# Antibody Fv mutations against a gammaproteobacterial LigA-related protein

The target was a DNA ligase LigA-related protein from Gammaproteobacteria, possibly a single domain of it.

Target sequence: MYTEDQVKEIMQLTGELLQPNNYSDTQSVAMLSKALRFHEYRYYVLSEPLIADIEYDTLYKKLVELETRNPK

Starting Fv, numbered sequentially along each chain: VH: EVKLQQSGAELVKPGASVKLSCTASGFTLTGSVIHWVKQRPGQGLEWIGRILTSYGEVKYDPKFQGKATITVDMYSNIAYLRLTSLTSEDTAVYYCGREFPFGKTFLWGAGTTVTVSS VL: DIELTQSPSSVPVTLGESVSISCRSSTSVQVINGNSQLYWFLQRPGQSPQLLIYYASNRASGVSDRFSGSGSGTDFTLRISRVEAGDFGVYYCLQASSTSYTFGSGTKLEIK

Predicted structure:
């Protein structure tokens, strides 16, 4: 489902999202959703995750926090 | 409150089909893994299958291939289990369950009783 | 096709006793990120299943530390310390693999 170039792009994105950053809330929601969807695919479809479970949890909690303060 | 609300009891005749619903309340189904489980009277739990709601990808236990169809309507926030060619062996309680994330939580509905009677 | 066999099938227990329940898999349980894909559930009479343990040994949120899980490969154990009235019901192990999920045969915990 994902090409090698897409994997590299999303892994770079994942690294950025796990660190403090200056993305807007709107950008962050879009980017977190893209990363979380990819890592779900790695886990459940391929059984070959590229991040630790705690890193996934961190991304997920960030998305939930953003969605709580921007209910749209 | 976060919950899965399952549809009401069904009394159906042999050979018919039935479609059971599982409505998410307090959360969206996005990114969820939704399981369906069968339990015949006085018996253990049997896994039917699960759907990855973001991808529509479904896995079934081989015993339920051709018997069960799992779908989701993301607009209405409902997961479905369709059972076909019903026999007395299909008389059971059917549970839906949400796994999220990566097996750390399982939220279960209260179950729907299906009774197949001639 | 993976089979999970639990033993004993039934165990009478006095309140305050400790008990161990076994789950044996016909093949090695899948490991993802170092986590055995093995889960324990309790189903109390007339209720939906409740997750107790995920990844063989991690307690689910809100689950008492009287419950502990252990094991790897094909052999897994759930231990219940100081059994309380709310612990009675049927215990199931569940394995997750890339192709299917399988429940164990079940162990009924009964008051003696």
């Amino acid at each position: 489902m994902y090409t090698e170039d897409q994997v590299k792009e999303i892994m770079q994105l994942t690294g950025e999202l796990l660190q403090p950053n200056n993305y807007s809330d709107t950008q962050s929601v879009a980017m977190l959703s893209k990363a979380l969807r990819f890592h779900e695919y790695r886990y459940y479809v391929l059984s070959e995750p590229l991040i630790a479970d705690i890193e996934y949890d961190t991304l997920y909690k960030k998305l939930v926090e953003l969605e709580t303060r921007n209910p749209k | 409150e976060v919950k899965l609300q399952q549809s009401g009891a069904e009394l159906v005749k042999p050979g018919a089909s039935v479609k059971l619903s599982c409505t998410a309340s307090g959360f969206t189904l996005t990114g969820s893994v939704i399981h369906w489980v069968k339990q015949r009277p006085g018996q253990g739990l049997e896994w039917i299958g699960r759907i990855l709601t973001s991808y529509g990808e479904v896995k079934y236990d081989p015993k339920f291939q051709g018997k069960a169809t799992i779908t989701v309507d993301m607009y209405s926030n409902i997961a479905y289990l369709r059972l076909t060619s019903l026999t007395s062996e299909d008389t059971a309680v059917y549970y839906c369950g949400r796994e999220f994330p990566f097996g750390k939580t399982f939220l279960w509905g209260a179950g729907t009783t299906v009774t197949v009677s001639s | 096709d993976i089979e999970l066999t639990q033993s004993p099938s039934s165990v009478p227990v006095t309140l305050g006793e400790s008990v161990s329940i076994s789950c044996r898999s016909s093949t090695s349980v899948q490991v993802i990120n170092g986590n055995s894909q093995l889960y324990w559930f309790l189903q109390r009479p007339g209720q939906s299943p409740q997750l107790l343990i995920y990844y063989a040994s991690n307690r689910a949120s809100g689950v008492s530390d009287r419950f502990s899980g252990s094991g790897s490969g094909t052999d897994f154990t759930l231990r219940i310390s100081r059994v309380e009235a709310g612990d009675f019901g049927v215990y199931y192990c569940l394995q997750a693999s890339s192709t299917s999920y399988t429940f164990g045969s079940g162990t009924k915990l009964e008051i003696k």

All structures and binding effects here were computed, not measured, and may be mistaken.

## Candidate 1: VH Tyr100, Gly101 and Leu102

Tyrosine in place of VH Phe100, glycine in place of Pro101 and leucine in place of Phe102, all in CDR-H3, were predicted to be tolerated. Gly101 lost contact with target Tyr56 and Leu102 lacked the backbone hydrogen bond to target Tyr44, but positions 100 and 102 still covered the target's tyrosines. The starting design remained the reference.

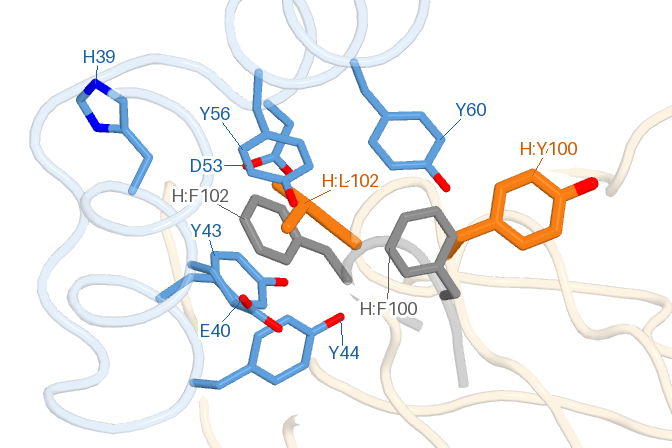
VH Tyr100 and Leu102 near target Tyr43, Tyr44, Tyr56 and Tyr60, with old side chains gray, new ones orange and the target blue. In every panel, a dashed line is a polar contact in that particular model; some don't hold up in repeat predictions, and the text doesn't count them.

## Candidate 2: VH His31

Histidine in place of VH Gly31, in CDR-H1, was predicted to boost binding greatly. Glycine had only grazed target Glu40. Histidine hydrogen-bonded to it and lay against target Ser33, Leu36 and Arg37, while VH Ser54 also gained a bond to Glu40. The polar ring apparently filled unused space along this helix. This became the reference.

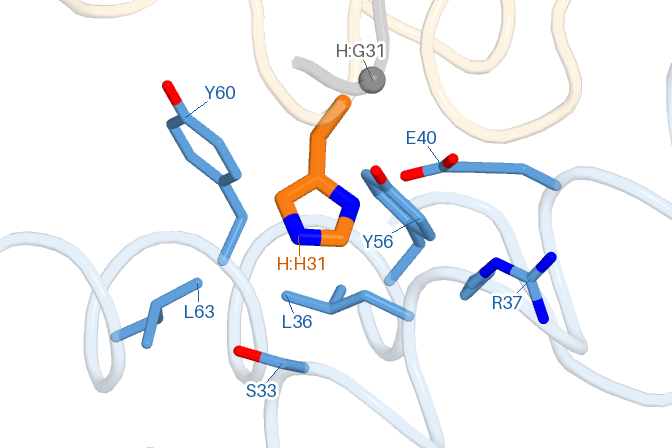
VH His31 beside target Ser33, Leu36, Arg37 and Glu40.

## Candidate 3: VH His98, VL Leu33 and Phe101

With histidine in place of VH Arg98 (CDR-H3), leucine in place of VL Asn33 (CDR-L1) and phenylalanine in place of VL Tyr101 (CDR-L3), predicted affinity decreased. Arg98's hydrogen bond to target Tyr60 disappeared, and leucine could not reproduce Asn33's bonds to target Asp53 and the Ile51 backbone. Either loss could have mattered, whereas VL Tyr101 had made little contact.

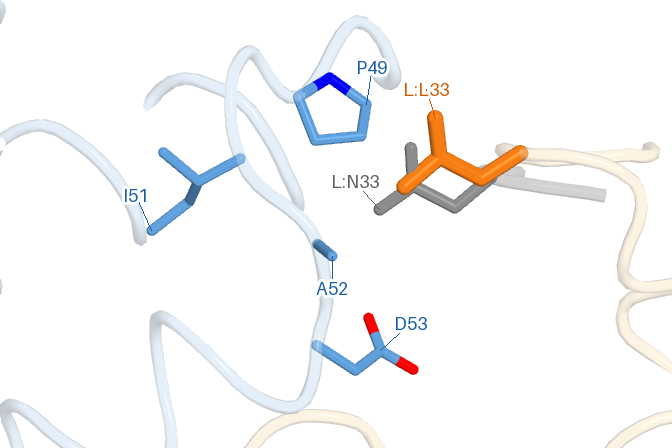
VL Leu33 near target Pro49, Ile51 and Asp53.

## Candidate 4: VH Asn55, Asp57 and Leu102

Asparagine in place of VH Tyr55 and aspartate in place of Glu57 (CDR-H2), with leucine in place of Phe102, were computed to be favorable. VH Asp57 settled against target Val45, and Leu102 kept target Tyr43, Asp53 and Tyr56. However, Asn55 gave up tyrosine's hydrogen bonds to target Tyr2 and Arg37, so the contacts did not readily explain the gain. All three mutations entered the reference.

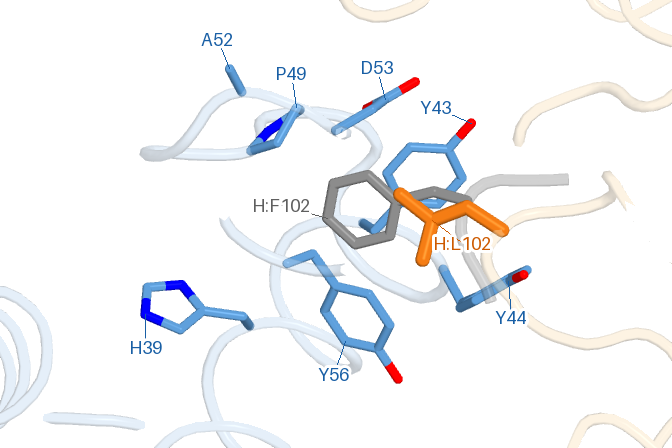
VH Leu102 among target Tyr43, Asp53 and Tyr56.

## Candidate 5: VH Phe98

Phenylalanine in place of VH Arg98 was predicted to be damaging. Like histidine earlier, it lost the hydrogen bond to target Tyr60 and found no lasting substitute. Arginine's long reach and polar tip probably suited that hydroxyl.

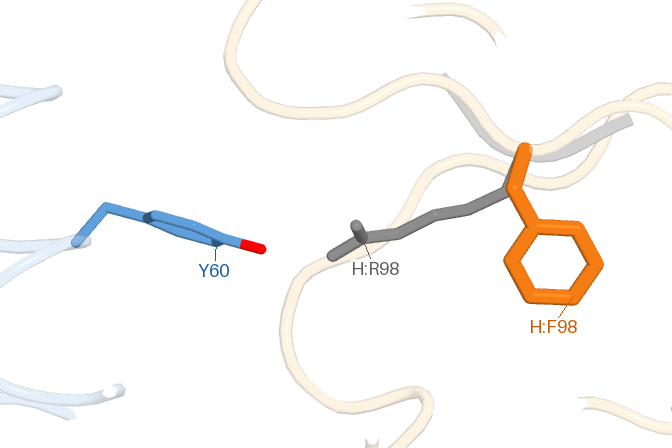
VH Phe98 and target Tyr60.

## Candidate 6: VH Trp100

Tryptophan in place of VH Phe100 scored level with the reference. The larger ring packed against and hydrogen-bonded to target Tyr60, which phenylalanine had only brushed in the reference. The extra contact brought no clear predicted benefit, and the reference stood.

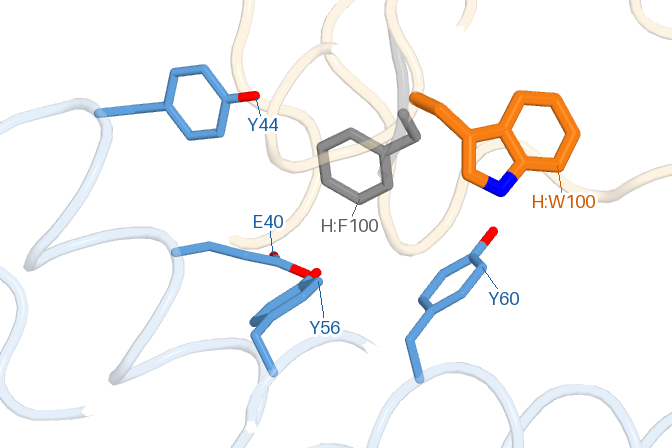
VH Trp100 near target Tyr44 and Tyr60.

## Candidate 7: VH Phe52 and Ile102, VL Met32

Phenylalanine in place of VH Leu52 (CDR-H2), isoleucine in place of VH Leu102 and methionine in place of VL Ile32 (CDR-L1) scored far below the reference. The original side chains had fitted around target Tyr43 and Tyr44, so reshaping them may have spoiled that fit. The complex could not be modelled reliably, leaving the cause uncertain.

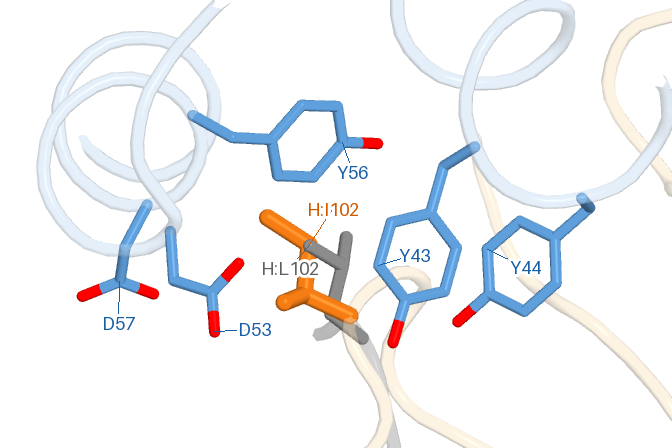
VH Ile102 with target Tyr43, Asp53 and Tyr56.

## Candidate 8: VL Glu99

Glutamate in place of VL Thr99, in CDR-L3, left predicted affinity essentially unchanged. Neither residue made lasting contact with the target, which probably explained why the added charge mattered little. It was not kept.

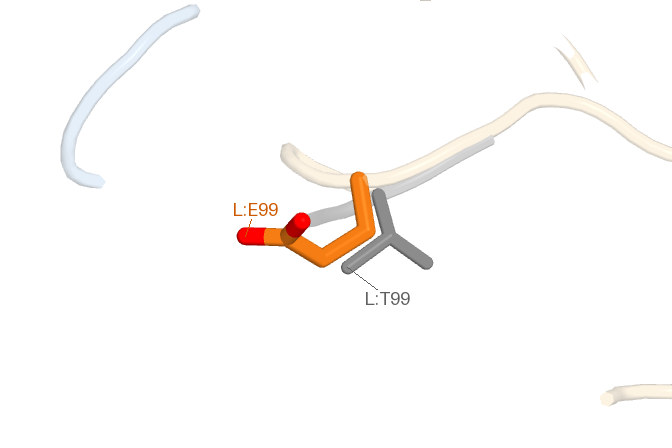
VL Glu99, with no target residue close enough to draw.

## Candidate 9: VH Arg31, Ser102 and Leu104

Arginine in place of VH His31, serine in place of Leu102 and leucine in place of Lys104 (CDR-H3) were predicted to diminish binding sharply. Arg31 left target Glu40 for Leu63 and a salt bridge with Glu67. Ser102 traded leucine's packing for a hydrogen bond to target Asp57, while Leu104 lost lysine's salt bridge to that residue. The new polar contacts seemingly could not repay the losses.

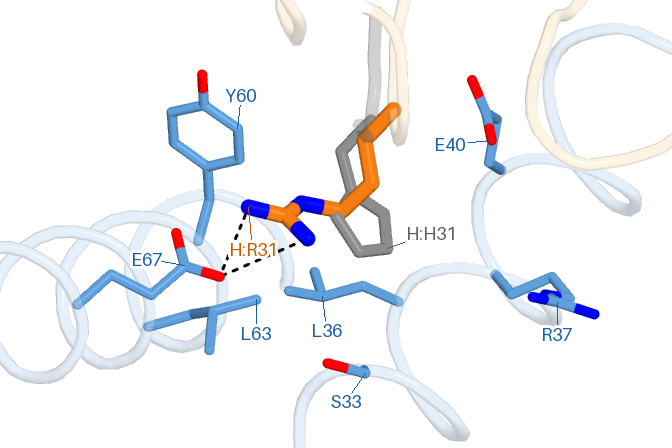
VH Arg31 with target Glu40, Leu63 and Glu67.

## Candidate 10: VH Asn31, Leu59 and Tyr104

Asparagine in place of VH His31, leucine in place of Lys59 (CDR-H2) and tyrosine in place of Lys104 were computed to be unfavorable. Each removed a polar link to the target: the hydrogen bond to Glu40, the bond to the Tyr44 backbone and the salt bridge to Asp57, respectively. Their separate costs could not be told apart.

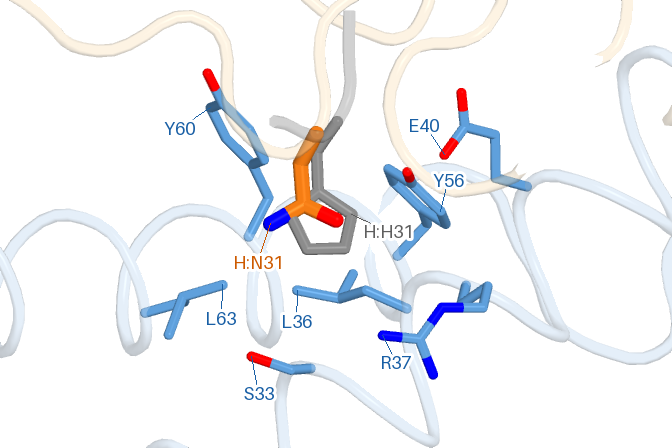
VH Asn31 near target Leu36, Glu40 and Tyr60.

## Candidate 11: VH Thr31, Tyr55 and Ile102

Predicted affinity decreased steeply with threonine in place of VH His31, tyrosine in place of Asn55 and isoleucine in place of Leu102. Tyr55 regained its bonds to target Tyr2 and Arg37, but Ile102 lost target Asp53. Thr31 scarcely reached target Glu40, probably being too short to stand in for histidine.

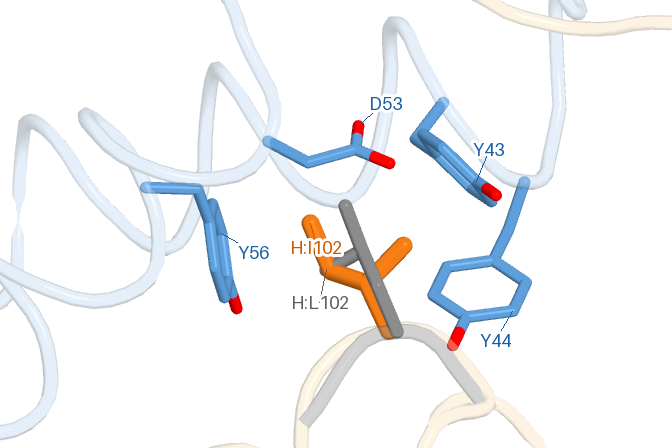
VH Ile102 beside target Tyr43, Asp53 and Tyr56.

## Candidate 12: VH Thr31, Gly100 and Phe102

Threonine in place of VH His31, glycine in place of Phe100 and phenylalanine in place of Leu102 were predicted to be very damaging. Phe102 kept leucine's partners and restored the backbone bond to target Tyr44. Suspicion therefore fell on Thr31, again without a bond to target Glu40, and on Gly100, which offered target Tyr60 no side chain.

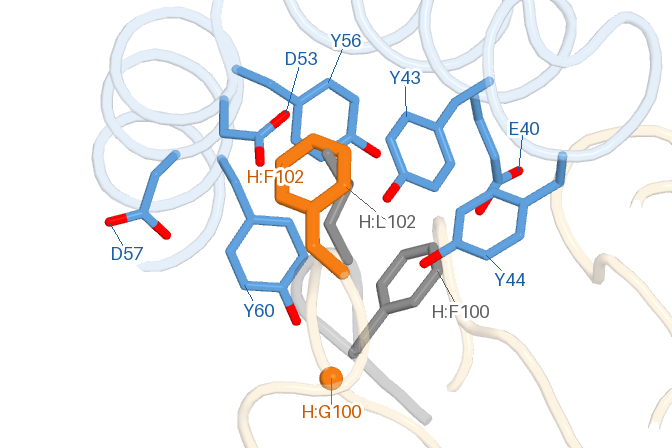
VH Gly100 and Phe102 near target Tyr43, Tyr44, Tyr56 and Tyr60.

## Candidate 13: VH Thr50, Phe52 and Leu99

Threonine in place of VH Arg50 (CDR-H2), phenylalanine in place of Leu52 and leucine in place of Glu99 (CDR-H3) were computed to be highly unfavorable. All three original residues had engaged target Tyr44, with Arg50 and Glu99 supplying hydrogen bonds. Disturbing that cluster was a plausible cause, though no trustworthy binding pose emerged to support it.

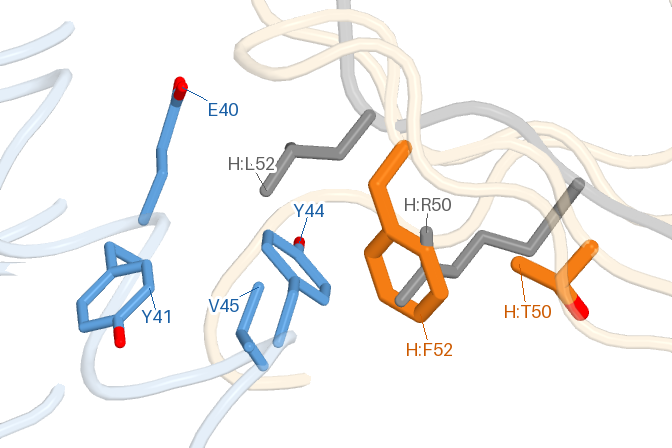
VH Thr50 and Phe52 with target Glu40, Tyr41, Tyr44 and Val45.

## Candidate 14: VH Lys50 and Thr104, VL Met32

Lysine in place of VH Arg50, threonine in place of VH Lys104 and methionine in place of VL Ile32 scored far below the reference. Lys50 preserved the bond to the target Tyr44 backbone, but Thr104 lost the salt bridge. Met32 touched target Glu48 instead of Tyr43, Ser47 and Pro49, and neighboring VL Gln30 and Asn33 lost hydrogen bonds, suggesting that CDR-L1 had slipped.

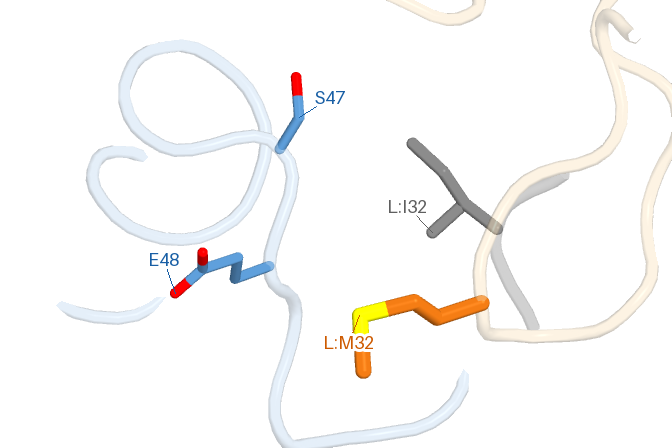
VL Met32 near target Ser47 and Glu48, with the old binder overlaid on the new pose.

## Candidate 15: VH Asn57

Asparagine in place of VH Asp57 was predicted to be tolerated, without displacing the reference. Both similarly sized residues rested against nonpolar target Val45, so charge appeared unimportant here.

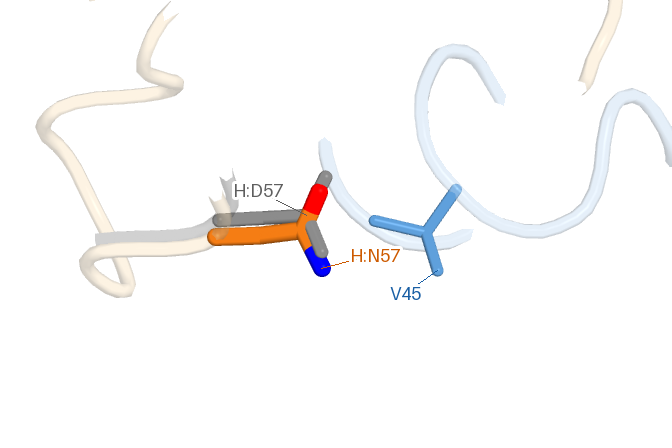
VH Asn57 beside target Val45.

## Candidate 16: VH Asp56, Trp100 and Gly101

Aspartate in place of VH Gly56 (CDR-H2), tryptophan in place of Phe100 and glycine in place of Pro101 were predicted to be advantageous. Trp100 packed against target Tyr60, Gly101 released target Tyr56, and Asp56 made no lasting contact. VH Asn55 gained target Tyr41 and a bond to the Arg37 backbone, and VH Leu102 reached target Tyr44, although VH Arg50 and VL Tyr55 lost hydrogen bonds. Tryptophan alone had been neutral, so the loops may have reseated together. This became the reference.

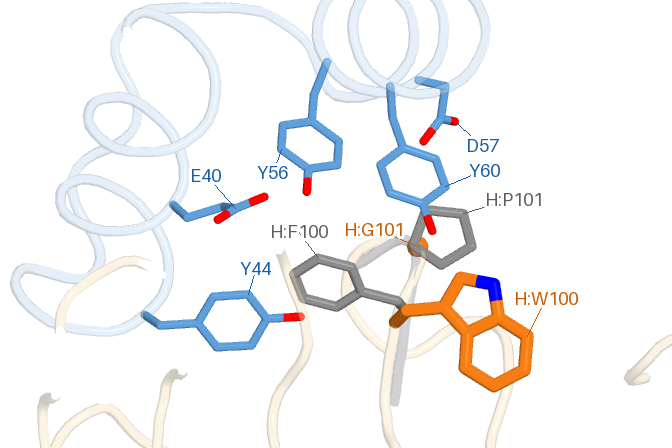
VH Trp100 and Gly101 near target Tyr56, Asp57 and Tyr60.

## Candidate 17: VH Phe52 and Ile54, VL Glu33

With phenylalanine in place of VH Leu52, isoleucine in place of VH Ser54 (CDR-H2) and glutamate in place of VL Asn33, predicted affinity decreased greatly. Phe52 touched more of the target, but VH Glu99's bond to target Tyr44 vanished. Ile54 could not hydrogen-bond to target Glu40, and Glu33 lost both of asparagine's bonds while bringing a like charge toward target Asp53. Extra packing apparently did not compensate.

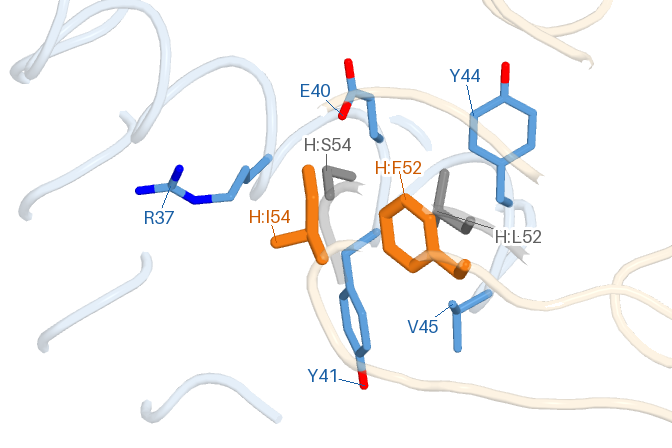
VH Phe52 and Ile54 near target Arg37, Glu40, Tyr41 and Tyr44.

## What the predictions favor

Candidate 16 was the best design, scoring far above the start with a confidently modelled interface. It carried VH His31, Asn55, Asp56, Asp57, Trp100, Gly101 and Leu102.

Final Fv: VH: EVKLQQSGAELVKPGASVKLSCTASGFTLTHSVIHWVKQRPGQGLEWIGRILTSNDDVKYDPKFQGKATITVDMYSNIAYLRLTSLTSEDTAVYYCGREWGLGKTFLWGAGTTVTVSS VL: DIELTQSPSSVPVTLGESVSISCRSSTSVQVINGNSQLYWFLQRPGQSPQLLIYYASNRASGVSDRFSGSGSGTDFTLRISRVEAGDFGVYYCLQASSTSYTFGSGTKLEIK

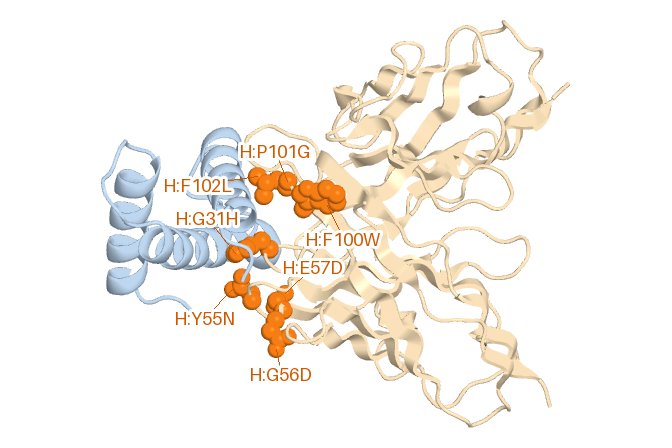
The final complex, with the target pale blue, the binder pale orange and side chains changed from the start as orange spheres.

The clearest predicted gain came from histidine at VH 31, which combined helix packing with a hydrogen bond to target Glu40, supported by VH Ser54. Every candidate that replaced it scored lower, although each carried other mutations.

Around target Tyr43, Tyr44 and Tyr56, the predictions favored close nonpolar packing from VH Val33, VH Leu52, VL Ile32 and leucine or phenylalanine at VH 102. Polar partners completed the fit: VH Glu99 for target Tyr44, VL Gln37 for Tyr43, VL Asn33 and Asn35 for Asp53, and positively charged VH Lys104 for Asp57. Target Tyr60 was best served by VH Arg98 and an aromatic ring at VH 100, while VH 57 and VL 99 allowed some variation.

The predictions argued against trading these hydrogen bonds or the salt bridge for hydrophobic bulk. Phenylalanine at VH 52, isoleucine at VH 102 and methionine at VL 32 also warranted caution, since they appeared only in candidates scoring far below their reference, though none was tested alone.